Engineer: The target is the flagellar protein FlgN from Hahella: MNTLEAQRCRLQEELALAEKELEELLRTPNPNKTMVNFYSDLLVRNRELIRMIDTHLSQSSHWITDRANSIAKLADGVA

The starting antibody Fv is: VH: EVQLVESGGNLVQPGGSLRLSCEVSGFTISKYMMSWVRQAPGQGLEWLSIITRFKITFYAESVKDRFTISRPDSKNTLYLQMNSLRAEDTGTYFCARLNIKSDYGMDVWGQGTTVTVSS VL: DIQMTQSPSSLSASVGDRVTITCQASQDIDKYLNWYQQKPGKAPKLLIYGASSLHTGVSSKFSGSGSGTHFTLTISSLQPEDIATYYCQQNYDFTSSFGGGTKVEIK

The predicted pose of the binder on its target:
């Protein structure tokens, strides 16, 4: 769970940098096609990986939320 | 002023190791692709390695698996770790900045640091 | 691997001459070719990028042309300060290979 969140954060940072570089590259008069393709493919890949992590975290979030609620009920009984 | 300063060149024996440093001033190193290029005495320029803004690395076949380019986030410095050095690695080592506005041309170079691999 | 072949390997010309250096790529590299000047004992200096675009602060006596596999660098009027070795470099991919260089001298 926490490891996937750290990986997601890194992928999001890479995505932001790649978007900025691709934007800058496409503003040049004759952008290098190999570089454009490299960053475009990186964006597609990172967006797909983030989607997969978010789907998994959403499913696990239900499980984590249910456990947190159960723990909170125990803490209320103890407190 | 934009400037690159290489250091760490030395005399080493074959099979030895060296780490070269390239200190960057006048710009943030993580905003650019960076490269190492060498030049043997009396010879032409030989590209060695590139590190992208995302720390994705590429190497010339001649140095692959022996050299490692790196760029720690906490420093404004580029490194080249050189292992298993050979006589043919003798030369002047330059670091260079690649500029997206010049279609990734190497628009800034250091003055180089000299590595001699000799018994 | 993209190999870059420069010719001639050296040349000698008179002050005021028009000088042309050629560079051949082992495959189509579109126009992703840079030219550099290196004076003796100095670091290289970017002259031309994208085959024909003049880098900021570079004299317009330098011009580049070509695409695909054949490229030229032209010095319109050779002067003593142009004594140097000139290199082409492909940046079609990240391997950034250089040509062997052309040493330019004055007679």
């Amino acid at each position: 769970m926490n490891t996937l969140e750290a990986q997601r954060c890194r992928l999001q940072e890479e995505l932001a940098l790649a978007e900025k570089e691709l934007e800058e590259l496409l503003r040049t008069p004759n952008p290098n096609k190999t570089m454009v393709n490299f960053y475009s493919d990186l964006l597609v890949r990172n967006r797909e990986l983030i989607r997969m992590i978010d789907t998994h975290l959403s499913q696990s979030s239900h499980w984590i939320t249910d456990r947190a609620n159960s723990i909170a009920k125990l803490a209320d009984g103890v407190a | 002023e934009v400037q690159l300063v290489e250091s760490g060149g030395n005399l080493v024996q074959p099979g030895g190791s060296l780490r070269l440093s390239c200190e960057v001033s006048g710009f943030t190193i993580s905003k650019y692709m960076m490269s190492w290029v060498r030049q043997a005495p009396g010879q032409g320029l030989e590209w060695l390695s590139i590190i992208t803004r995302f720390k994705i690395t590429f190497y010339a076949e001649s140095v692959k698996d022996r050299f490692t380019i790196s760029r720690p986030d906490s420093k404004n410095t580029l490194y080249l770790q050189m292992n298993s050095l050979r006589a043919e690695d003798t030369g002047t080592y330059f670091c260079a900045r690649l500029n997206i506005k010049s279609d990734y041309g190497m628009d800034v170079w250091g003055q180089g640091t000299t590595v001699t691999v000799s018994s | 691997d993209i190999q870059m072949t420069q010719s001639p390997s050296s040349l000698s010309a008179s002050v005021g001459d028009r000088v042309t250096i050629t560079c051949q790529a082992s495959q189509d590299i579109d126009k992703y070719l840079n030219w550099y000047q290196q004076k003796p004992g100095k670091a290289p200096k970017l002259l031309i990028y994208g085959a024909s675009s003049l880098h900021t602060g570079v004299s317009s006596k330098f011009s580049g042309s070509g695409s695909g596999t054949h490229f030229t660098l032209t010095i319109s009027s050779l002067q003593p300060e142009d004594i140097a070795t000139y290199y082409c470099q492909q940046n079609y991919d990240f391997t950034s290979s250089f040509g062997g260089g052309t040493k330019v001298e004055i007679k």

What does the site look like?

Analyst: One helical stretch presents Glu14, Leu17, Ala18, Glu21, Glu24 and Leu25. A loop carrying Thr28, Asn30, Pro31 and Asn32 leads to another, with Lys33, Thr34, Met35, Phe38, Tyr39 and Leu42. Antibody residues are marked HC or LC for heavy or light chain, numbered sequentially along each; unmarked residues are the target's. Every structure and outcome here is computed, with no laboratory measurement behind it.

Engineer: Does HC Y104K + LC F94G gain or lose predicted affinity?

Analyst: It loses affinity. These mutations remove aromatic rings from CDR-H3 and CDR-L3, but neither the start nor the mutant docks convincingly, so contacts cannot explain it.

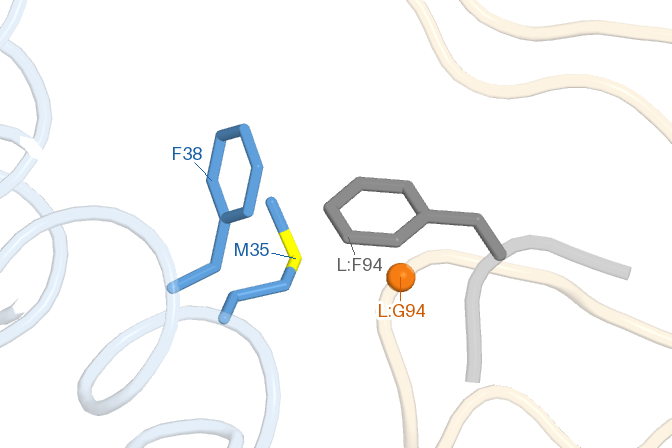
LC F94G is shown with target Met35 and Phe38, with the old side chain gray, the new orange and target residues blue. Only one of the repeated predictions is pictured each time, with dashes for its possible hydrogen bonds; the text goes by what most predictions agree on, which may be fewer bonds.

Engineer: Up, down or flat for HC F58Y?

Analyst: Predicted binding goes down. This adds a hydroxyl in CDR-H2, and the placement remains too uncertain to interpret.

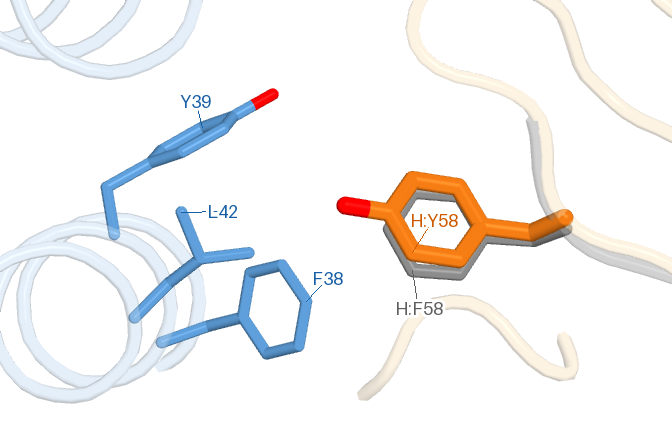
HC F58Y is shown with Phe38, Tyr39 and Leu42, the old binder overlaid on the new pose.

Engineer: Is HC F58V + LC F94L harmful or helpful?

Analyst: Harmful, in the prediction. Two rings become smaller aliphatic groups, again without a reliable pose. The start remains the incumbent.

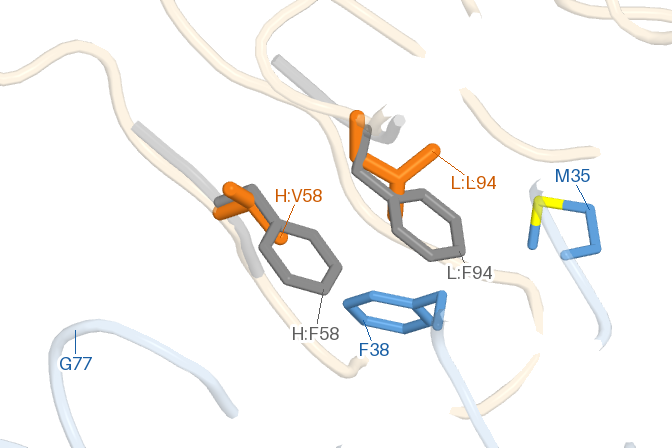
HC F58V + LC F94L is shown with Met35 and Phe38, the old binder overlaid on the new pose.

Engineer: Good or bad for binding: HC F54L + HC F58L?

Analyst: Good, as modelled, and it becomes the incumbent. A credible pose appears, with HC Leu54 nestled against Glu14, Leu17, Ala18 and Leu42, while HC Leu58 makes no lasting contact. Leucine plausibly suits that largely nonpolar patch, though the two CDR-H2 mutations arrive together.

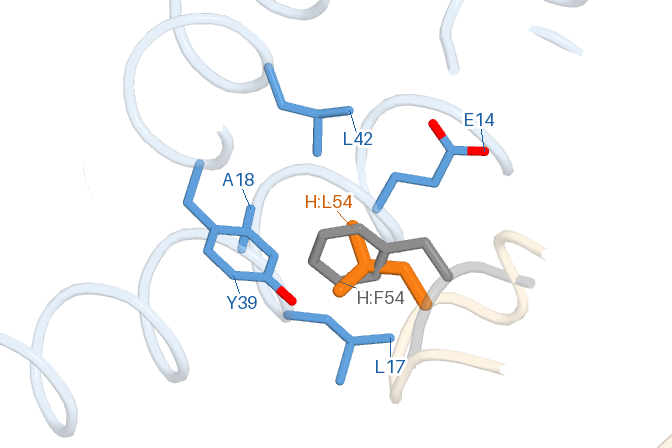
HC F54L is shown with Glu14, Leu17, Ala18 and Leu42.

Engineer: Does HC L54F + HC I100F gain or lose affinity?

Analyst: It loses a great deal of predicted affinity. HC Leu54 had its patch, and HC Ile100 in CDR-H3 lay against Glu21, Glu24 and Leu25. With two bulkier rings the pose becomes uncertain, and either could be responsible.

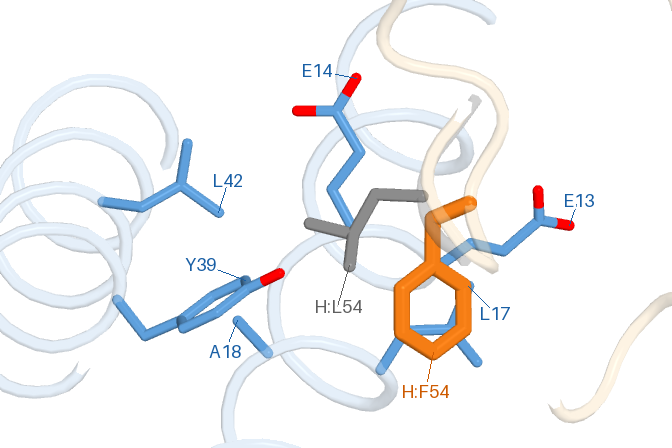
HC L54F is shown with Leu17, Ala18 and Leu42, the mutant overlaid on the earlier pose.

Engineer: Up, down or flat for HC R53H?

Analyst: Sharply down, by prediction, with no dependable pose. HC Arg53 in CDR-H2 formed salt bridges with Glu21 and Glu24. Histidine is shorter and mostly neutral, so it probably cannot replace them.

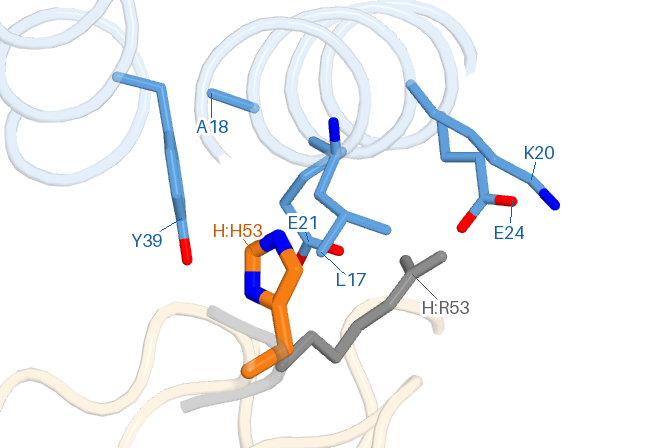
HC R53H is shown with Glu21 and Glu24.

Engineer: Is HC R53Q + HC I100V harmful or helpful?

Analyst: Very harmful, the prediction says, and the docking is again unresolved. Glutamine removes the charge facing those glutamates, while valine shortens the side chain beside Leu25. The charge loss fits the histidine result, but valine may contribute.

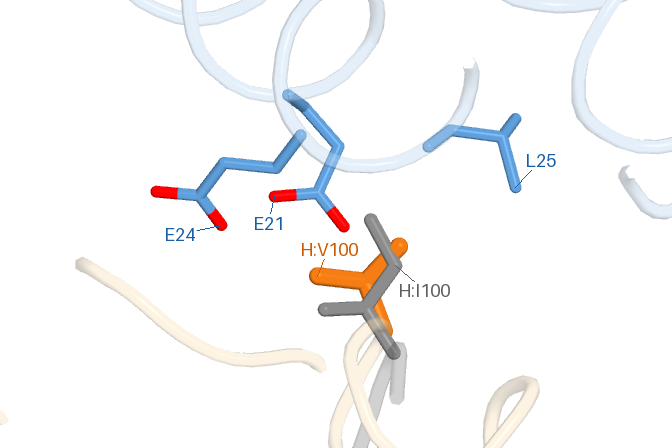
HC I100V is shown with Glu21, Glu24 and Leu25.

Engineer: Good or bad: HC K101Q + HC Y104M?

Analyst: Very bad for modelled binding, leaving no trustworthy pose. HC Lys101 only grazed Thr28, whereas HC Tyr104 hydrogen-bonded to Glu21 and rested on Met35. Methionine lacks both hydroxyl and ring, making it the likelier culprit.

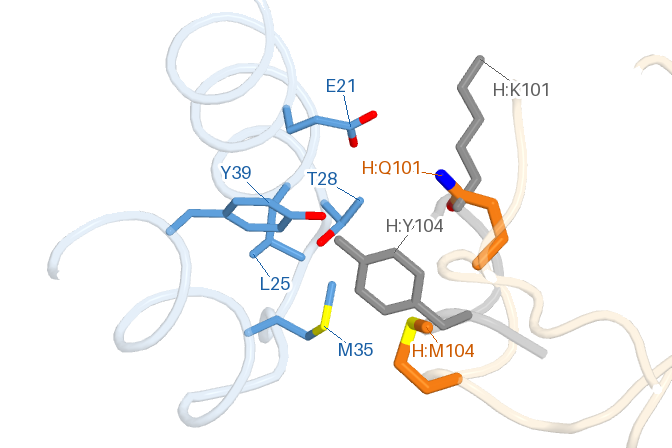
HC K101Q + HC Y104M is shown with Glu21, Thr28 and Met35.

Engineer: Does HC D103G gain or lose affinity?

Analyst: It gains predicted affinity and becomes the incumbent. HC Asp103 hydrogen-bonded to Asn32, and glycine makes no stable contact, so contacts don't explain the gain. Perhaps CDR-H3 benefits from flexibility, or from shedding negative charge near an acidic helix.

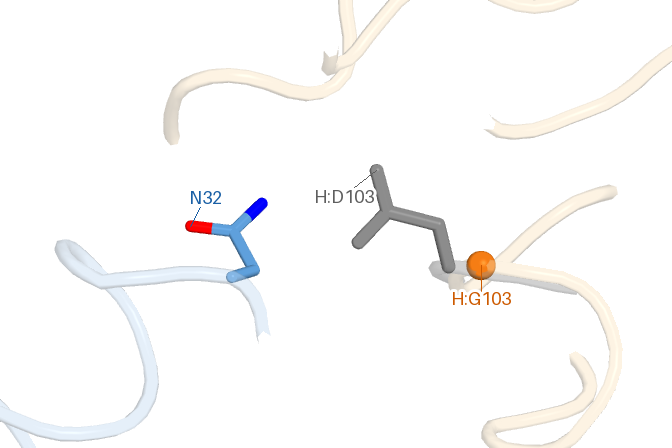
HC D103G is shown with Asn32.

Engineer: Up, down or flat for HC L58Y + LC Y32Q?

Analyst: Up, as computed, and both carry forward. HC Tyr58 brushes Phe38, where leucine had no regular partner. In CDR-L1, LC Gln32 still leans on Asn32 but drops tyrosine's hydrogen bonds to the Pro31 and Lys33 backbone. HC Arg53 also loses Glu24, HC Leu54 loses Ala18, and HC Tyr104 loses Leu25. The contacts offer little explanation for this gain.

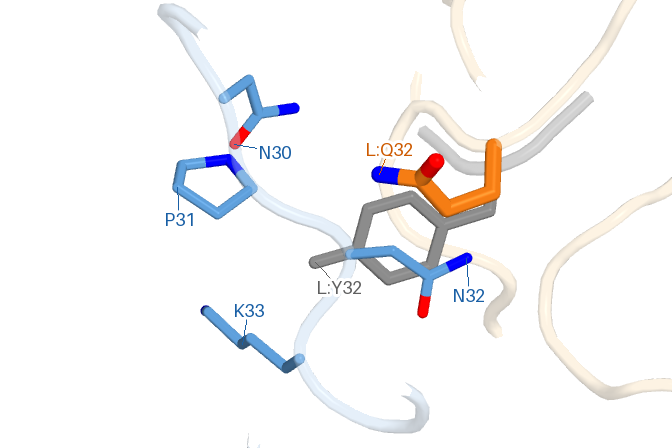
LC Y32Q is shown with Pro31, Asn32 and Lys33.

Engineer: Is HC I56V + HC Y58L harmful or helpful?

Analyst: Strongly harmful in the model. HC Ile56 sat against Phe38, which valine scarcely reaches, and HC Leu58 gives up tyrosine's light touch there. Both mutations withdraw CDR-H2 from the same ring, suggesting that covering it matters.

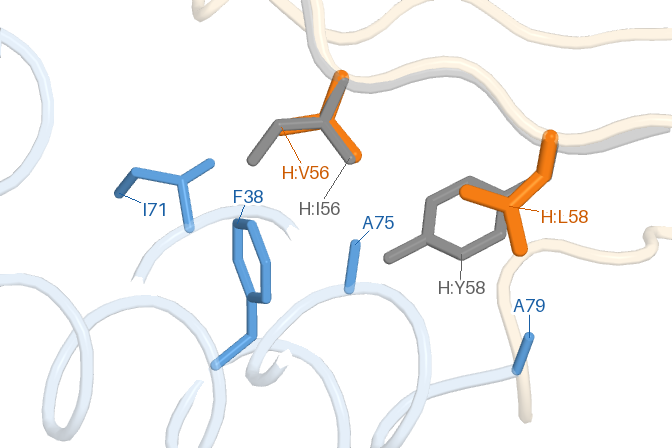
HC I56V + HC Y58L is shown with Phe38, the old binder overlaid on the new pose.

Engineer: Good or bad: HC Y104K alone?

Analyst: Very bad, by prediction, and the pose becomes unreliable. Tyrosine bonded to Glu21 while covering Met35. Lysine could in principle pair with glutamate, but its flexible, charged chain seems a poor substitute for that dual role.

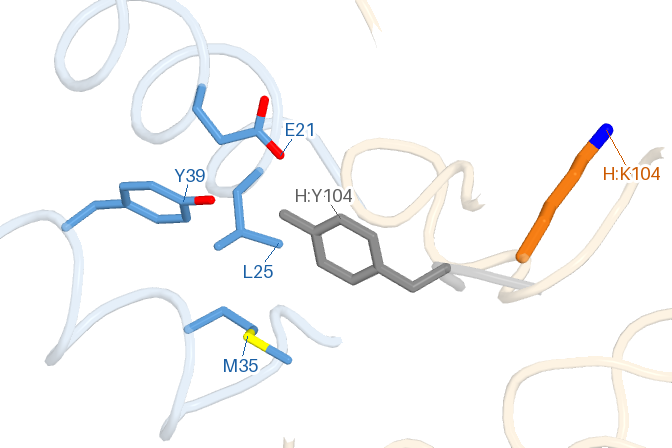
HC Y104K is shown with Glu21 and Met35, the mutant overlaid on the earlier pose.

Engineer: Does HC M33L + HC Y104L gain or lose affinity?

Analyst: It loses heavily in the prediction and has no clear pose. HC Met33 in CDR-H1 only skimmed Tyr39, while HC Leu104 cannot hydrogen-bond to Glu21. The missing tyrosine is the stronger suspect, though it isn't isolated here.

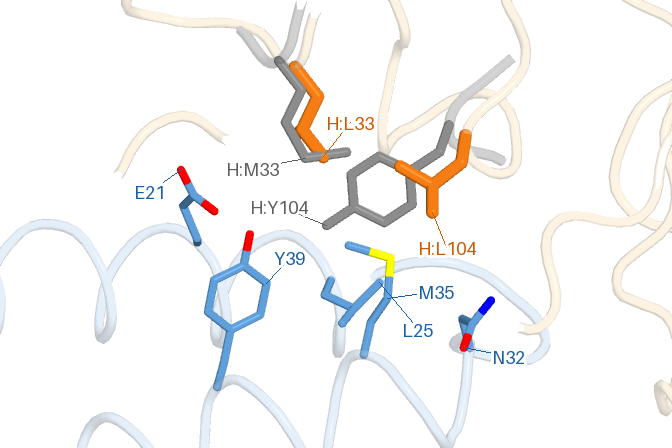
HC M33L + HC Y104L is shown with Glu21, Met35 and Tyr39.

Engineer: Up, down or flat for HC L54F + LC F94M?

Analyst: Modelled binding goes down. HC Phe54 keeps leucine's partners and adds Ala18 and Tyr39, while LC Met94 retains Met35 and Phe38. Further packing appears elsewhere, so lost contacts aren't the explanation. Touching more of the target need not mean fitting it better.

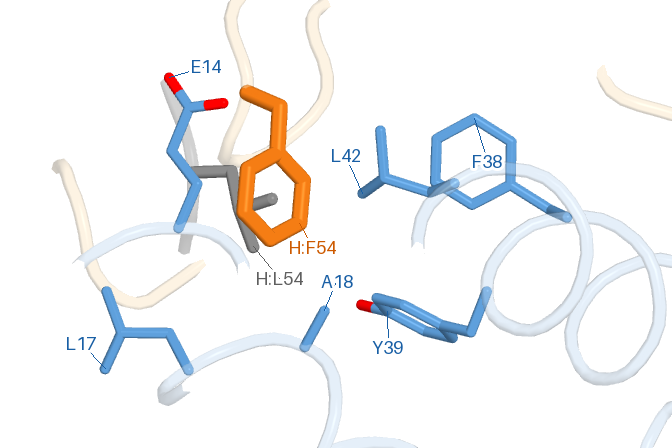
HC L54F is shown with Leu17, Ala18, Tyr39 and Leu42.

Engineer: Is LC Y92D harmful or helpful?

Analyst: Neither, apparently: predicted binding is about the same, and the incumbent stays. This CDR-L3 position hydrogen-bonds to Thr34 through the backbone before and after, which may explain why the side chain matters little.

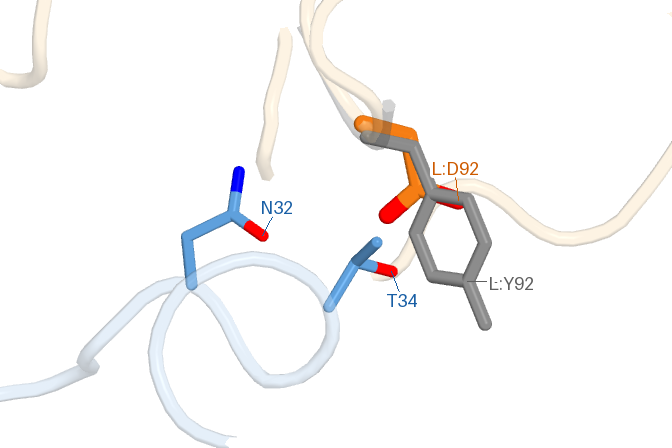
LC Y92D is shown with Asn32 and Thr34.

Engineer: Good or bad: HC T52I + HC Y104I?

Analyst: Bad, as computed. HC Thr52 in CDR-H2 hardly met Tyr39, and isoleucine now presses on Phe38. HC Ile104 contacts Asn32 and Met35 but forfeits the Glu21 hydrogen bond, and HC Leu54 trades Leu42 for Tyr39. The pose survives without tyrosine, but the new packing seemingly fails to compensate.

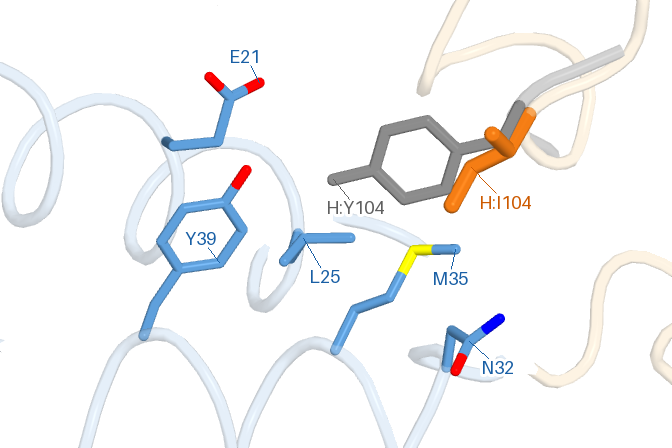
HC Y104I is shown with Glu21, Asn32 and Met35.

Engineer: Does HC I100G gain or lose affinity?

Analyst: It loses much of its predicted affinity. Isoleucine lay across Glu21, Glu24 and Leu25, and glycine holds none of them. HC Tyr104 picks up Leu25, but the missing bulk probably leaves that helix poorly covered.

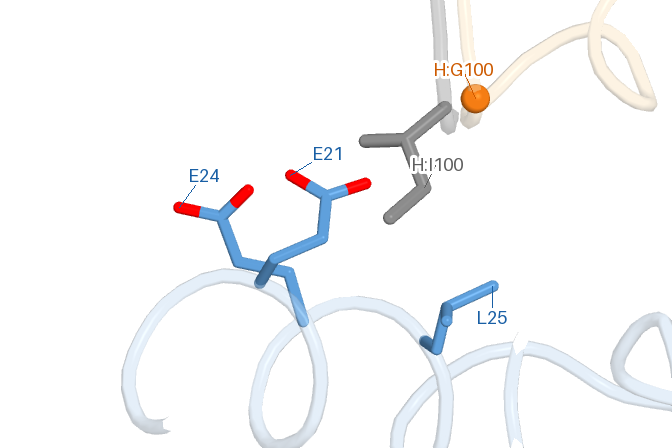
HC I100G is shown with Glu21, Glu24 and Leu25.

Engineer: Up, down or flat for LC Q32R + LC T95V?

Analyst: Up in the prediction, making this the incumbent. LC Arg32 keeps the Asn32 contact and adds hydrogen bonds to the Asn30 and Pro31 backbone, whose carbonyls suit arginine's donors. Position 95 in CDR-L3 has no consistent target contact either way. HC Tyr104 gains Leu25 and LC Phe94 gains Tyr39, while HC Ile100 loses Glu21. Arginine is the more obvious cause, but valine could help indirectly.

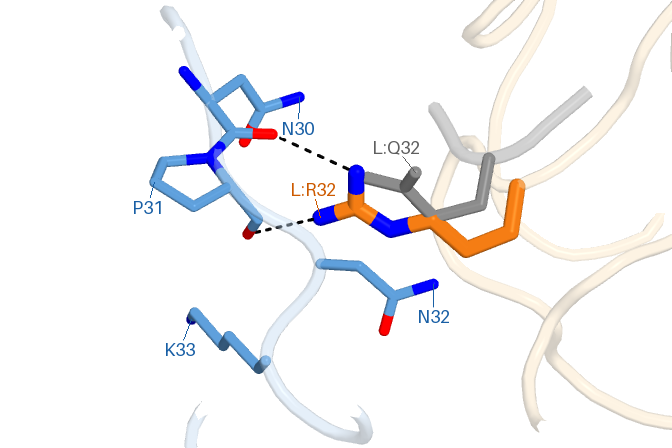
LC Q32R is shown with Asn30, Pro31 and Asn32.

Engineer: Which design is best overall?

Analyst: That one, with a confident interface and far better predicted binding than the start. It carries HC F54L + HC F58Y + HC D103G + LC Y32R + LC T95V: VH: EVQLVESGGNLVQPGGSLRLSCEVSGFTISKYMMSWVRQAPGQGLEWLSIITRLKITYYAESVKDRFTISRPDSKNTLYLQMNSLRAEDTGTYFCARLNIKSGYGMDVWGQGTTVTVSS VL: DIQMTQSPSSLSASVGDRVTITCQASQDIDKRLNWYQQKPGKAPKLLIYGASSLHTGVSSKFSGSGSGTHFTLTISSLQPEDIATYYCQQNYDFVSSFGGGTKVEIK

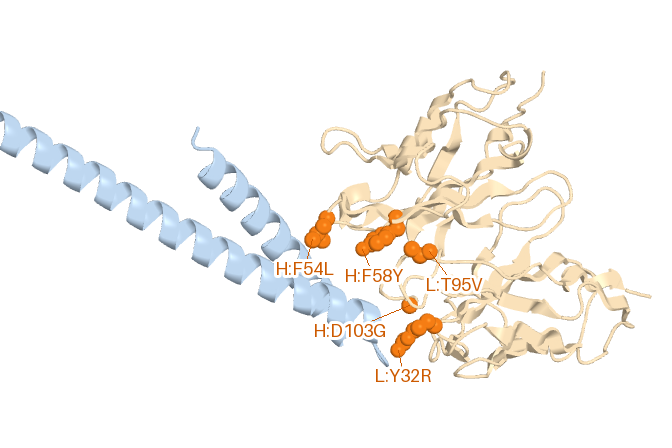
The final complex is shown with the target pale blue, the binder pale orange and side chains that differ from the start as orange spheres.

Engineer: What does this target want from a binder?

Analyst: Along the acidic helix, the predictions favor a positive HC Arg53 facing Glu21, aliphatic bulk from HC Ile100 against Glu24 and Leu25, and HC Tyr104 bonding to Glu21 while covering Leu25 and Met35. The nonpolar surfaces suit HC Leu54 at Leu17, Ala18 and Leu42, HC Ile56 at Phe38, and LC Phe94 across Met35, Phe38 and Tyr39, though those choices rest on paired mutations. Around the loop, they favor long hydrogen-bond donors like LC Arg32, with backbone bonds from LC Asn91 to Asn32 and LC Tyr92 to Thr34.

They prefer glycine to aspartate at HC 103, and argue against neutralizing HC Arg53, stripping HC Ile100, replacing HC Tyr104 or thinning the cover over Phe38.